Designing a nanobody against the Drosophila phosphatase Primo-2

A protein surface that mixes aromatic rings with acidic side chains poses two chemical problems at once. A binder has to cover the rings closely, yet any charged group it takes out of water needs a new polar partner. The site considered here, formed mostly by loops of low molecular weight phosphotyrosine protein phosphatase 2 (Primo-2) from Drosophila melanogaster, was of this kind. None of these binders was made or assayed, and all structures and outcomes were computed.

Target sequence: MGKRSQKSSVLMVCVGNLCRSPIAEAVMRDLVARAGLQGEWHVESAGIEDWHSGHQPDERALNVLARHNIEYNGKARVLAPEDFLEFDYIFAMDLSNLAALRRMAPKGTTAKLLILGNFGLKPDERIIEDPYYDIGEASFEEIYRQCSIACRNFLKQARLKQIM

Starting nanobody: EVQLVESGGGLVQPGGSLTLSCAASGSTFSRYALAWYRQAPGKKRELVAGITSGGRTVYMDSVKGRFTISRDNAKNSVYLQMNSLRAEDTAVYYCAAHTWYEPYGRLDYWGQGTLVTVSS

Predicted starting complex, target first:
């Protein structure tokens, strides 16, 4: 039995699938597991660009997740046209990600294309900024915080069937 | 392995302009994300501008509208056009390449830096 035919499915997307979307994926998967919902939710992440397909996330992302007791074993992959038909929700981290998703979406797309930070974050925090060029781990810790709030809020709203 | 060499730094009056150049050697340039960072005395190194392999740019707020990053993949070079320079822009400017190297994950390469001084 396929996960997509019976489960709610979430795809977390950023440009390279190394920094933001792996953190969002890991946080969402951890929340699902803690709620006992692993049989009801499927979570993945992907990148808009294929620069790093097959590579592990940025070490800073892995370090932040480890500090919060979350292991992550995923590898980067590029977004495929099939994802727009197979996932219920595709989350952008920022507005340029969302614009790219809208441009890439094939005719007949059924996935809801959303900004992750619109769920529970204050207006000035809703964009989960690209940390790629930052030095150190402070921005990755902030991304973890943003993802934690947003994923928790999204899961709550989704379970109450309040997401349009 | 990538070696990065910056040039174009110097002394300039407030309001003036400089173009920084960074030449890369030794590998396929077109797949790198490239950036300029700066470090003023007593301050931490900070991002000034970045450009992805696909050409998307980012800028720190204080330089938006004044600085332009560009890349020329045929010449293996990245440039920073700095206009309307201010005393606060005085710093050592570093070119950086961000690449993926399988055994070690992401690897950052840094140039040696070029000094920009904005003074009357």
């Amino acid at each position: 039995m396929g996960k997509r035919s019976q489960k709610s499915s979430v795809l977390m997307v950023c440009v390279g699938n190394l920094c933001r979307s792996p953190i969002a994926e890991a946080v969402m998967r951890d929340l699902v597991a803690r709620a006992g919902l692993q049989g009801e939710w499927h979570v993945e992440s992907a990148g808009i660009e294929d620069w790093h397909s097959g590579h592990q996330p940025d070490e800073r992302a892995l370090n932040v997740l480890a500090r919060h007791n979350i292991e992550y074993n995923g590898k980067a992959r590029v977004l495929a046209p099939e994802d727009f038909l197979e996932f219920d929700y595709i989350f952008a981290m920022d507005l340029s990600n969302l614009a790219a998703l809208r441009r890439m979406a094939p005719k007949g797309t059924t996935a809801k294309l959303l900004i992750l930070g619109n769920f529970g974050l204050k207006p000035d925090e809703r964009i989960i900024e690209d940390p790629y060029y930052d030095i150190g781990e402070a921005s990755f810790e902030e991304i973890y915080r943003q993802c934690s709030i947003a994923c928790r809020n999204f899961l709550k709203q989704a379970r109450l069937k309040q997401i349009m | 392995e990538v070696q990065l060499v910056e040039s174009g730094g110097g002394l300039v009056q407030p309001g003036g302009s400089l173009t920084l150049s960074c030449a890369a050697s030794g590998s396929t340039f077109s797949r790198y994300a490239l950036a300029w960072y700066r470090q003023a005395p007593g301050k931490k190194r900070e991002l000034v501008a970045g450009i992805t392999s696909g050409g998307r740019t980012v800028y720190m707020d204080s330089v938006k509208g004044r600085f332009t990053i560009s890349r020329d993949n045929a010449k293996n070079s990245v440039y920073l056009q700095m206009n309307s320079l201010r005393a606060e822009d005085t710093a050592v400017y570093y070119c950086a390449a961000h690449t993926w190297y399988e055994p070690y994950g992401r690897l950052d390469y840094w140039g040696q830096g070029t000094l920009v001084t904005v003074s009357s």

Residues are numbered sequentially along each chain, not by an antibody convention. A script chose the substitutions, and each candidate was compared with its parent, the best design up to that point. The model could not place the starting nanobody reliably on the target.

1. The first candidate combined S27→F and R31→S in CDR1, the first binding loop, with L107→F in CDR3. None of the old residues had a dependable target contact. The candidate ranked as poorly as the parent and was dropped. Two added phenyl rings were not enough to define an interface.

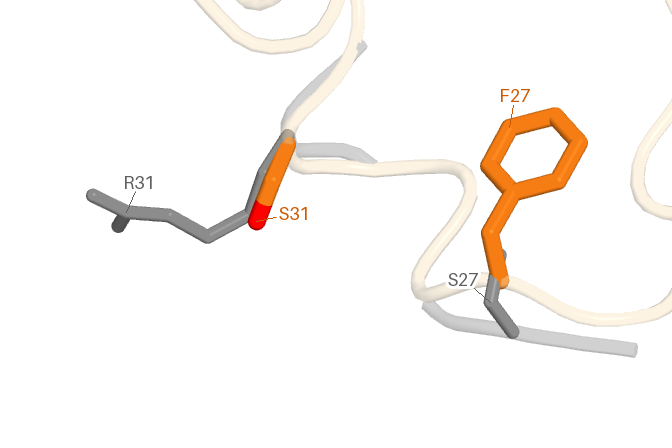
R31→S and S27→F are shown with the old binder laid onto the new pose, old side chains gray and new ones orange; target residues, blue in close-ups, are too distant to appear here. Here and below, any dashes link polar atoms that lie close in one sampled model; only those that persist from model to model count as bonds in the text.

2. S53→F put a large hydrophobic ring in CDR2, replacing a serine with no established partner. The ranking stayed equally low, and the parent was kept. The placement remained uncertain, so little could be learned about the surroundings of this position.

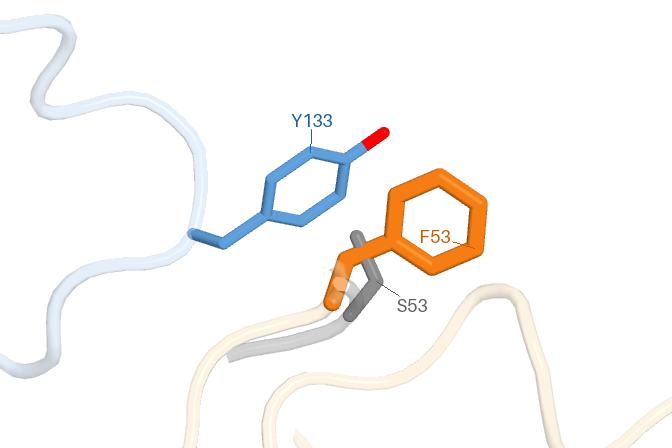
S53→F is shown with target Y133, the old binder laid onto the new pose.

3. R31→I removed a positive charge from CDR1, and Y101→S removed a ring from CDR3. Neither old side chain had contacts that could be trusted. By the model, this candidate was no more likely to bind than the parent. It also lacked a settled orientation and was set aside.

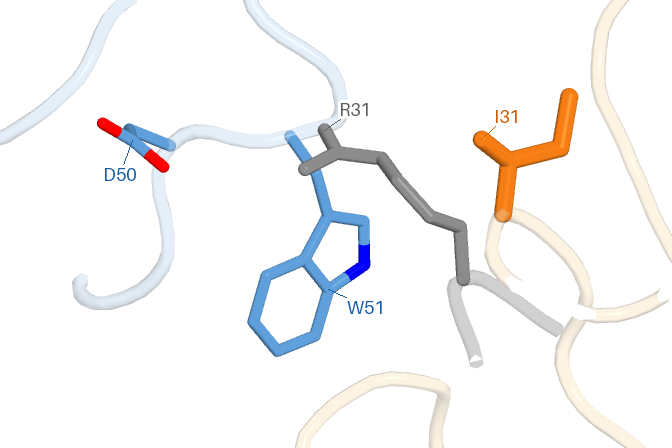
R31→I is shown with target D50 and W51.

4. Y101→S was next made alone, at the same unplaced CDR3 tyrosine. The candidate ranked just as poorly, but it became the parent, so S101 was carried forward. With still no reliable complex, this step gave no evidence that serine helped.

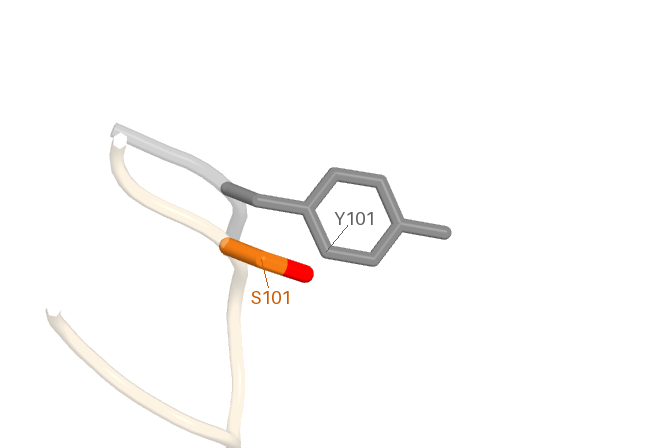
Y101→S is shown, with no target residue near enough to draw.

5. R31→I, V58→R and G105→S altered all three loops, at positions with no assignable contacts. The result was equally poor by the score, and the parent stayed. Moving a positive charge from CDR1 to CDR2 while replacing a flexible CDR3 glycine left the binding mode unresolved.

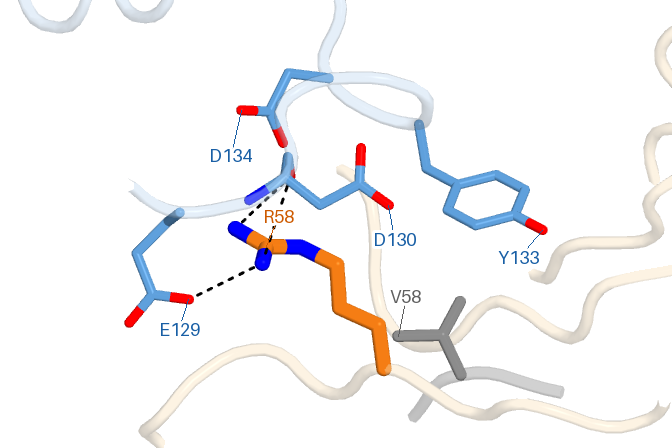
V58→R is shown with target E129, D130, Y133 and D134.

6. R31→I and V58→R were then tried with the glycine left in place, the partners of both old residues still unknown. The candidate ranked about level with the parent and was not kept. Its placement was again doubtful, so G105→S did not appear to have been the sole obstacle in candidate 5.

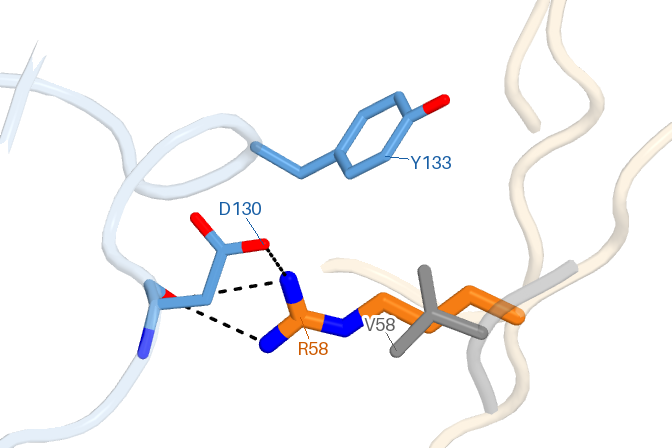
V58→R is shown with target D130 and Y133.

7. R31→I was paired with S53→Y, again replacing residues without defined contacts. Predicted binding remained as poor as before, and the parent was retained. Tyrosine offers a hydroxyl that phenylalanine lacks, but in this combination it produced no credible complex either.

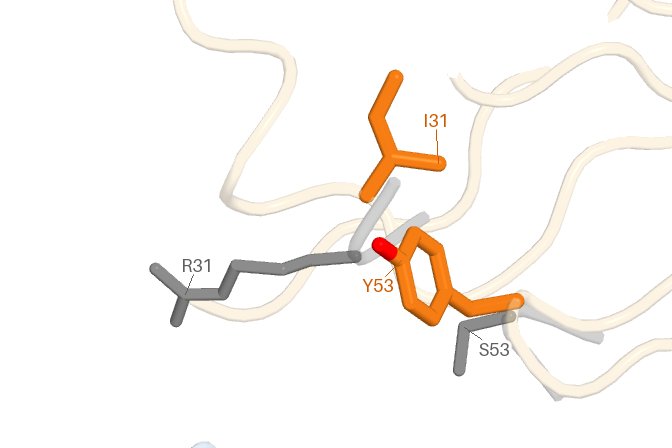
R31→I and S53→Y are shown with the old binder laid onto the new pose and no target residue within drawing range.

8. R31→S and A33→F in CDR1 accompanied V58→R in CDR2. What the old residues touched could not be determined. The candidate ranked no higher than its weak parent and was discarded. Without a trustworthy structure, the fit of the larger side chain at binder position 33 could not be judged.

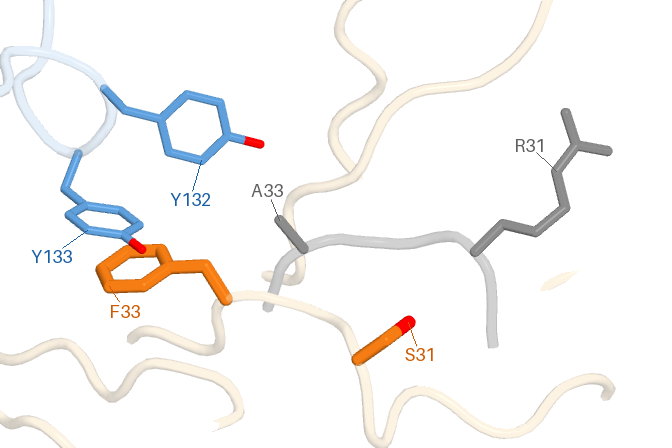
A33→F and R31→S are shown with target Y132 and Y133.

9. S53→Y and V58→R were combined in CDR2, where neither the serine nor the valine had a known partner. The pair was predicted to improve binding, and this candidate became the parent. The nanobody now took a defined position. Its Y53 lay against target W51 and H52 and hydrogen-bonded to that histidine, while its R58 hydrogen-bonded to the backbone of target D130. Two separate anchors may have fixed an orientation that one could not. Each substitution had appeared earlier without benefit, though always with a change at binder position 31, so their separate contributions remained unknown.

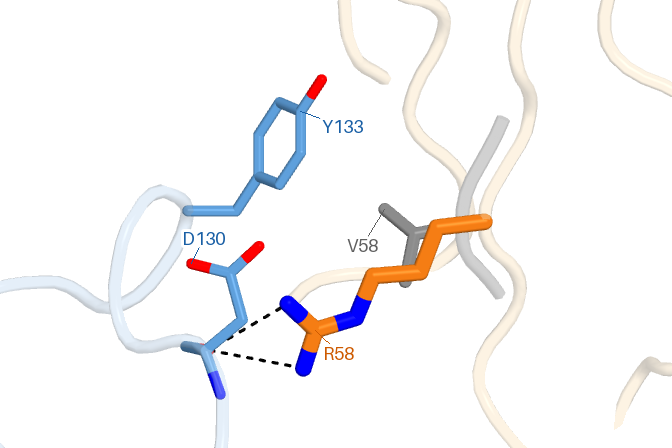
V58→R is shown beside target D130 and Y133.

10. W100→I and G105→D changed CDR3. In the parent, W100 rested against target L18, H55, P57 and D58 and hydrogen-bonded to H55, while G105 only grazed target Q56. The candidate ranked far lower and was rejected. The defined binding mode disappeared. Isoleucine has neither the broad face nor the NH donor of tryptophan, and the new aspartate may have been repelled by target D58. Either substitution could have been responsible.

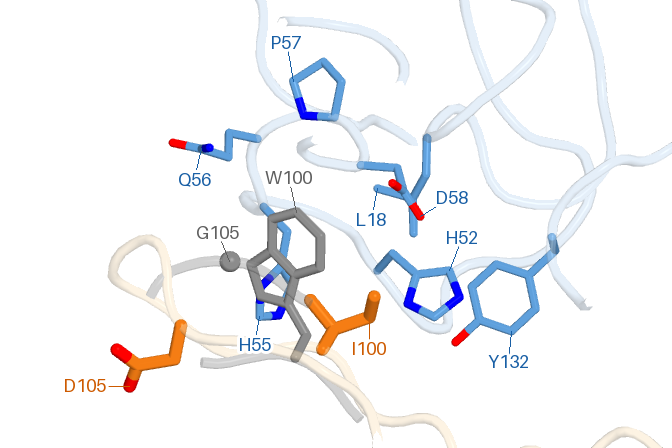
W100→I and G105→D are shown with target L18, H52, H55, Q56, P57, D58 and Y132.

11. R31→L in CDR1 and Y104→Q in CDR3 replaced residues that made no persistent contact with the target. This candidate was far superior by the score and became the parent. The new side chains did little directly: L31 brushed target W51, and Q104 brushed target Q56. Binder Y32, however, gained a hydrogen bond to target E49 and packing against target W51 and H52. Meanwhile, binder A33 lost its packing with target Y132, as did binder Y53 with target H52. The benefit was probably indirect, through better seating of Y32, and could not be assigned to either substitution alone.

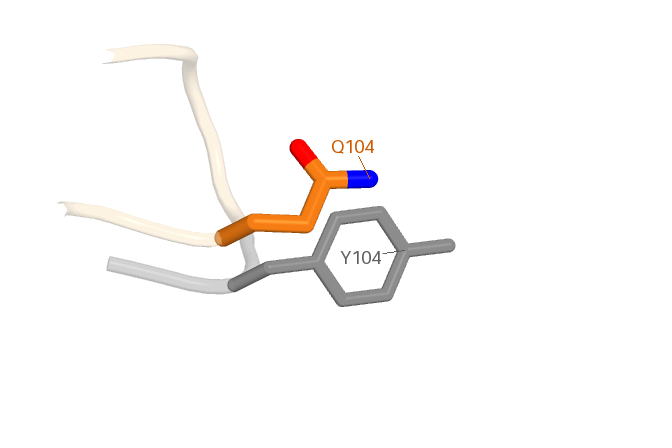
Y104→Q is shown, with no target residue close enough to appear.

12. L31→I, Y53→H and Q104→Y came together. In the parent, Y53 packed against target W51, while L31 and Q104 lightly touched target W51 and Q56, respectively. The model found the candidate far less likely to bind, and the parent stayed. Binder H53 still met target W51, but I31 had no lasting contact and Y104 only skimmed target E59. Binder Y32 lost its newly gained interactions, and binder A33 returned to target Y132. This reversal suggested that the seating of Y32 mattered, and that tyrosine at binder position 104 might disfavor it.

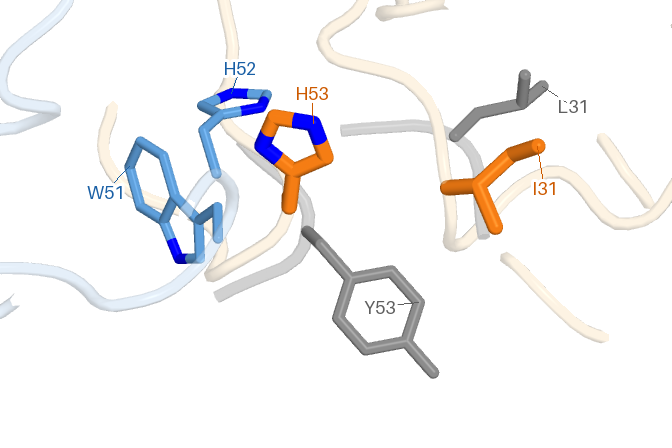
Y53→H and L31→I are shown with target W51 and H52.

13. Y32→L and W100→Y exchanged two aromatic residues. Y32 had hydrogen-bonded to target E49 and packed against target W51, H52 and Y132, while W100 had covered target L18, H52, H55 and D58. The substitutions were predicted to impair binding and were not kept. Binder L32 made no steady contact. Binder Y100 stayed engaged, lying against target L18, H52, D58 and Y132 and hydrogen-bonding to D58. Other contacts shifted too: CDR2 gained interactions with target W51 but lost packing against target D130. Removing the ring and hydroxyl of Y32 seemed the likelier cause, although no candidate isolated it.

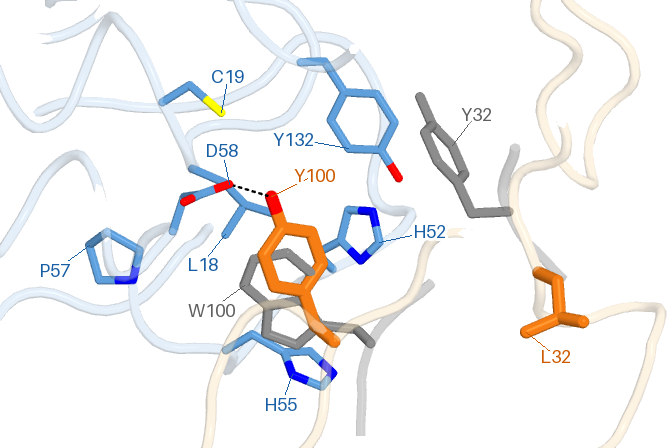
W100→Y and Y32→L are shown with target L18, C19, H52, H55, P57, D58 and Y132.

14. S30→R and L31→I in CDR1 were joined by R58→K in CDR2. S30 and L31 had only grazed target W51. R58 had packed against target D130 and Y133, forming both a salt bridge with D130 and a hydrogen bond to its backbone. The candidate ranked higher and became the parent. Binder R30 now lay against target W51, which I31 still touched only lightly. Binder K58 kept the backbone hydrogen bond and the Y133 contact but lost the salt bridge and packing with D130. Arginine's long, flat-ended cationic side chain suits a tryptophan ring, which may explain the gain, though the three substitutions were not separated. The result also made I31 a less likely cause of the drop in candidate 12.

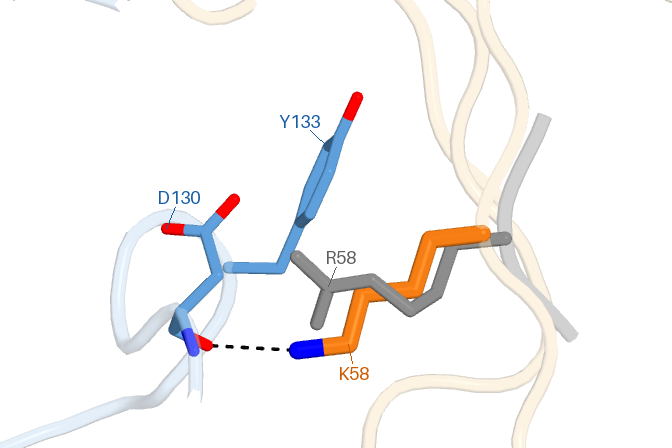
R58→K is shown with target D130 and Y133.

15. R30→F in CDR1 was combined with P103→H and R106→Y in CDR3. R30 had rested on target W51, and P103 had brushed target Q56. R106 had formed a salt bridge with target D58, packed against target Y132 and hydrogen-bonded to its backbone, while lying near the like charge of target R60. The candidate was far inferior by the score and was rejected. It could no longer be placed reliably. Loss of the R106 interactions was a plausible cause, but replacing the proline could also have reshaped CDR3, and R30→F may have contributed.

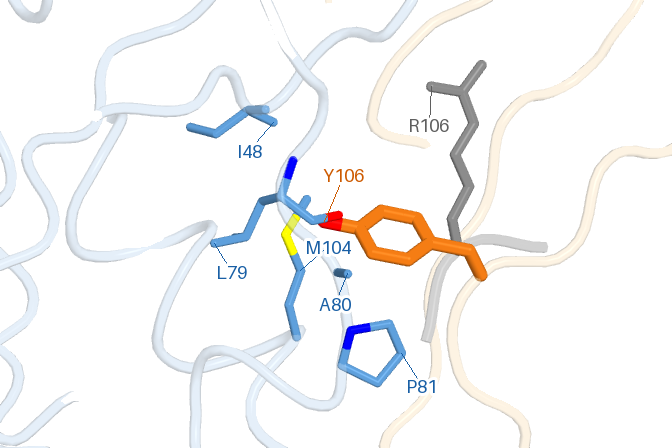
R106→Y is shown with target I48, L79, A80, P81 and M104, the old binder laid onto the new pose.

Candidate 14 was the best design overall. It ranked far higher than the start, had a confidently predicted interface, and carried the net substitutions S30→R, R31→I, S53→Y, V58→K, Y101→S and Y104→Q.

Final nanobody: EVQLVESGGGLVQPGGSLTLSCAASGSTFRIYALAWYRQAPGKKRELVAGITYGGRTKYMDSVKGRFTISRDNAKNSVYLQMNSLRAEDTAVYYCAAHTWSEPQGRLDYWGQGTLVTVSS

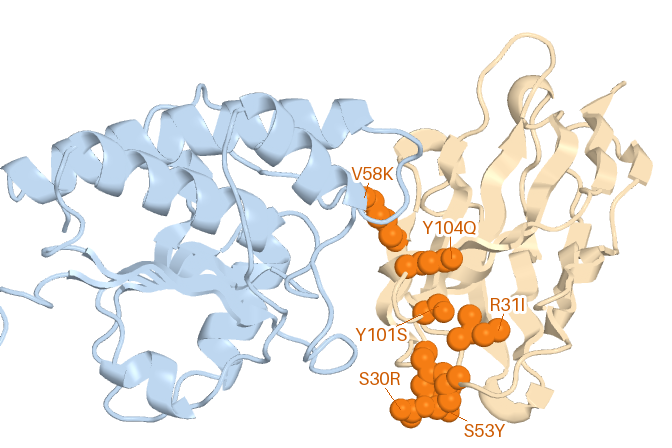
The whole final complex is shown with the target pale blue, the binder pale orange, and side chains that differ from the start as orange spheres.

The predictions favored a binder that covered the target's rings while supplying partners for its acidic groups. Around target W51, they favored arginine at binder position 30 and tyrosines at 32 and 53. Target E49 accepted a hydrogen bond from binder Y32 and formed a salt bridge with binder R56. Binder position 58 suited a long, positive side chain, lysine or arginine, that could reach the backbone of target D130. In CDR3, the model favored a large aromatic residue at 100, near target H55, and arginine at 106, linking target D58 and Y132. The target's Y132, Y133 and I135 were enclosed largely by unchanged binder residues, including A33, A35 and H98 and the framework residues Y37, R45, L47 and W110.

The predictions disfavored candidates with aliphatic replacements at binder positions 32 or 100, with tyrosine in place of R106, or with H53 and Y104 together. Each of these warnings came from combined substitutions, so none convicted a single residue. Positions at the rim of the interface also deserved attention, since changes there accompanied a large predicted gain and a closer fit of binder Y32.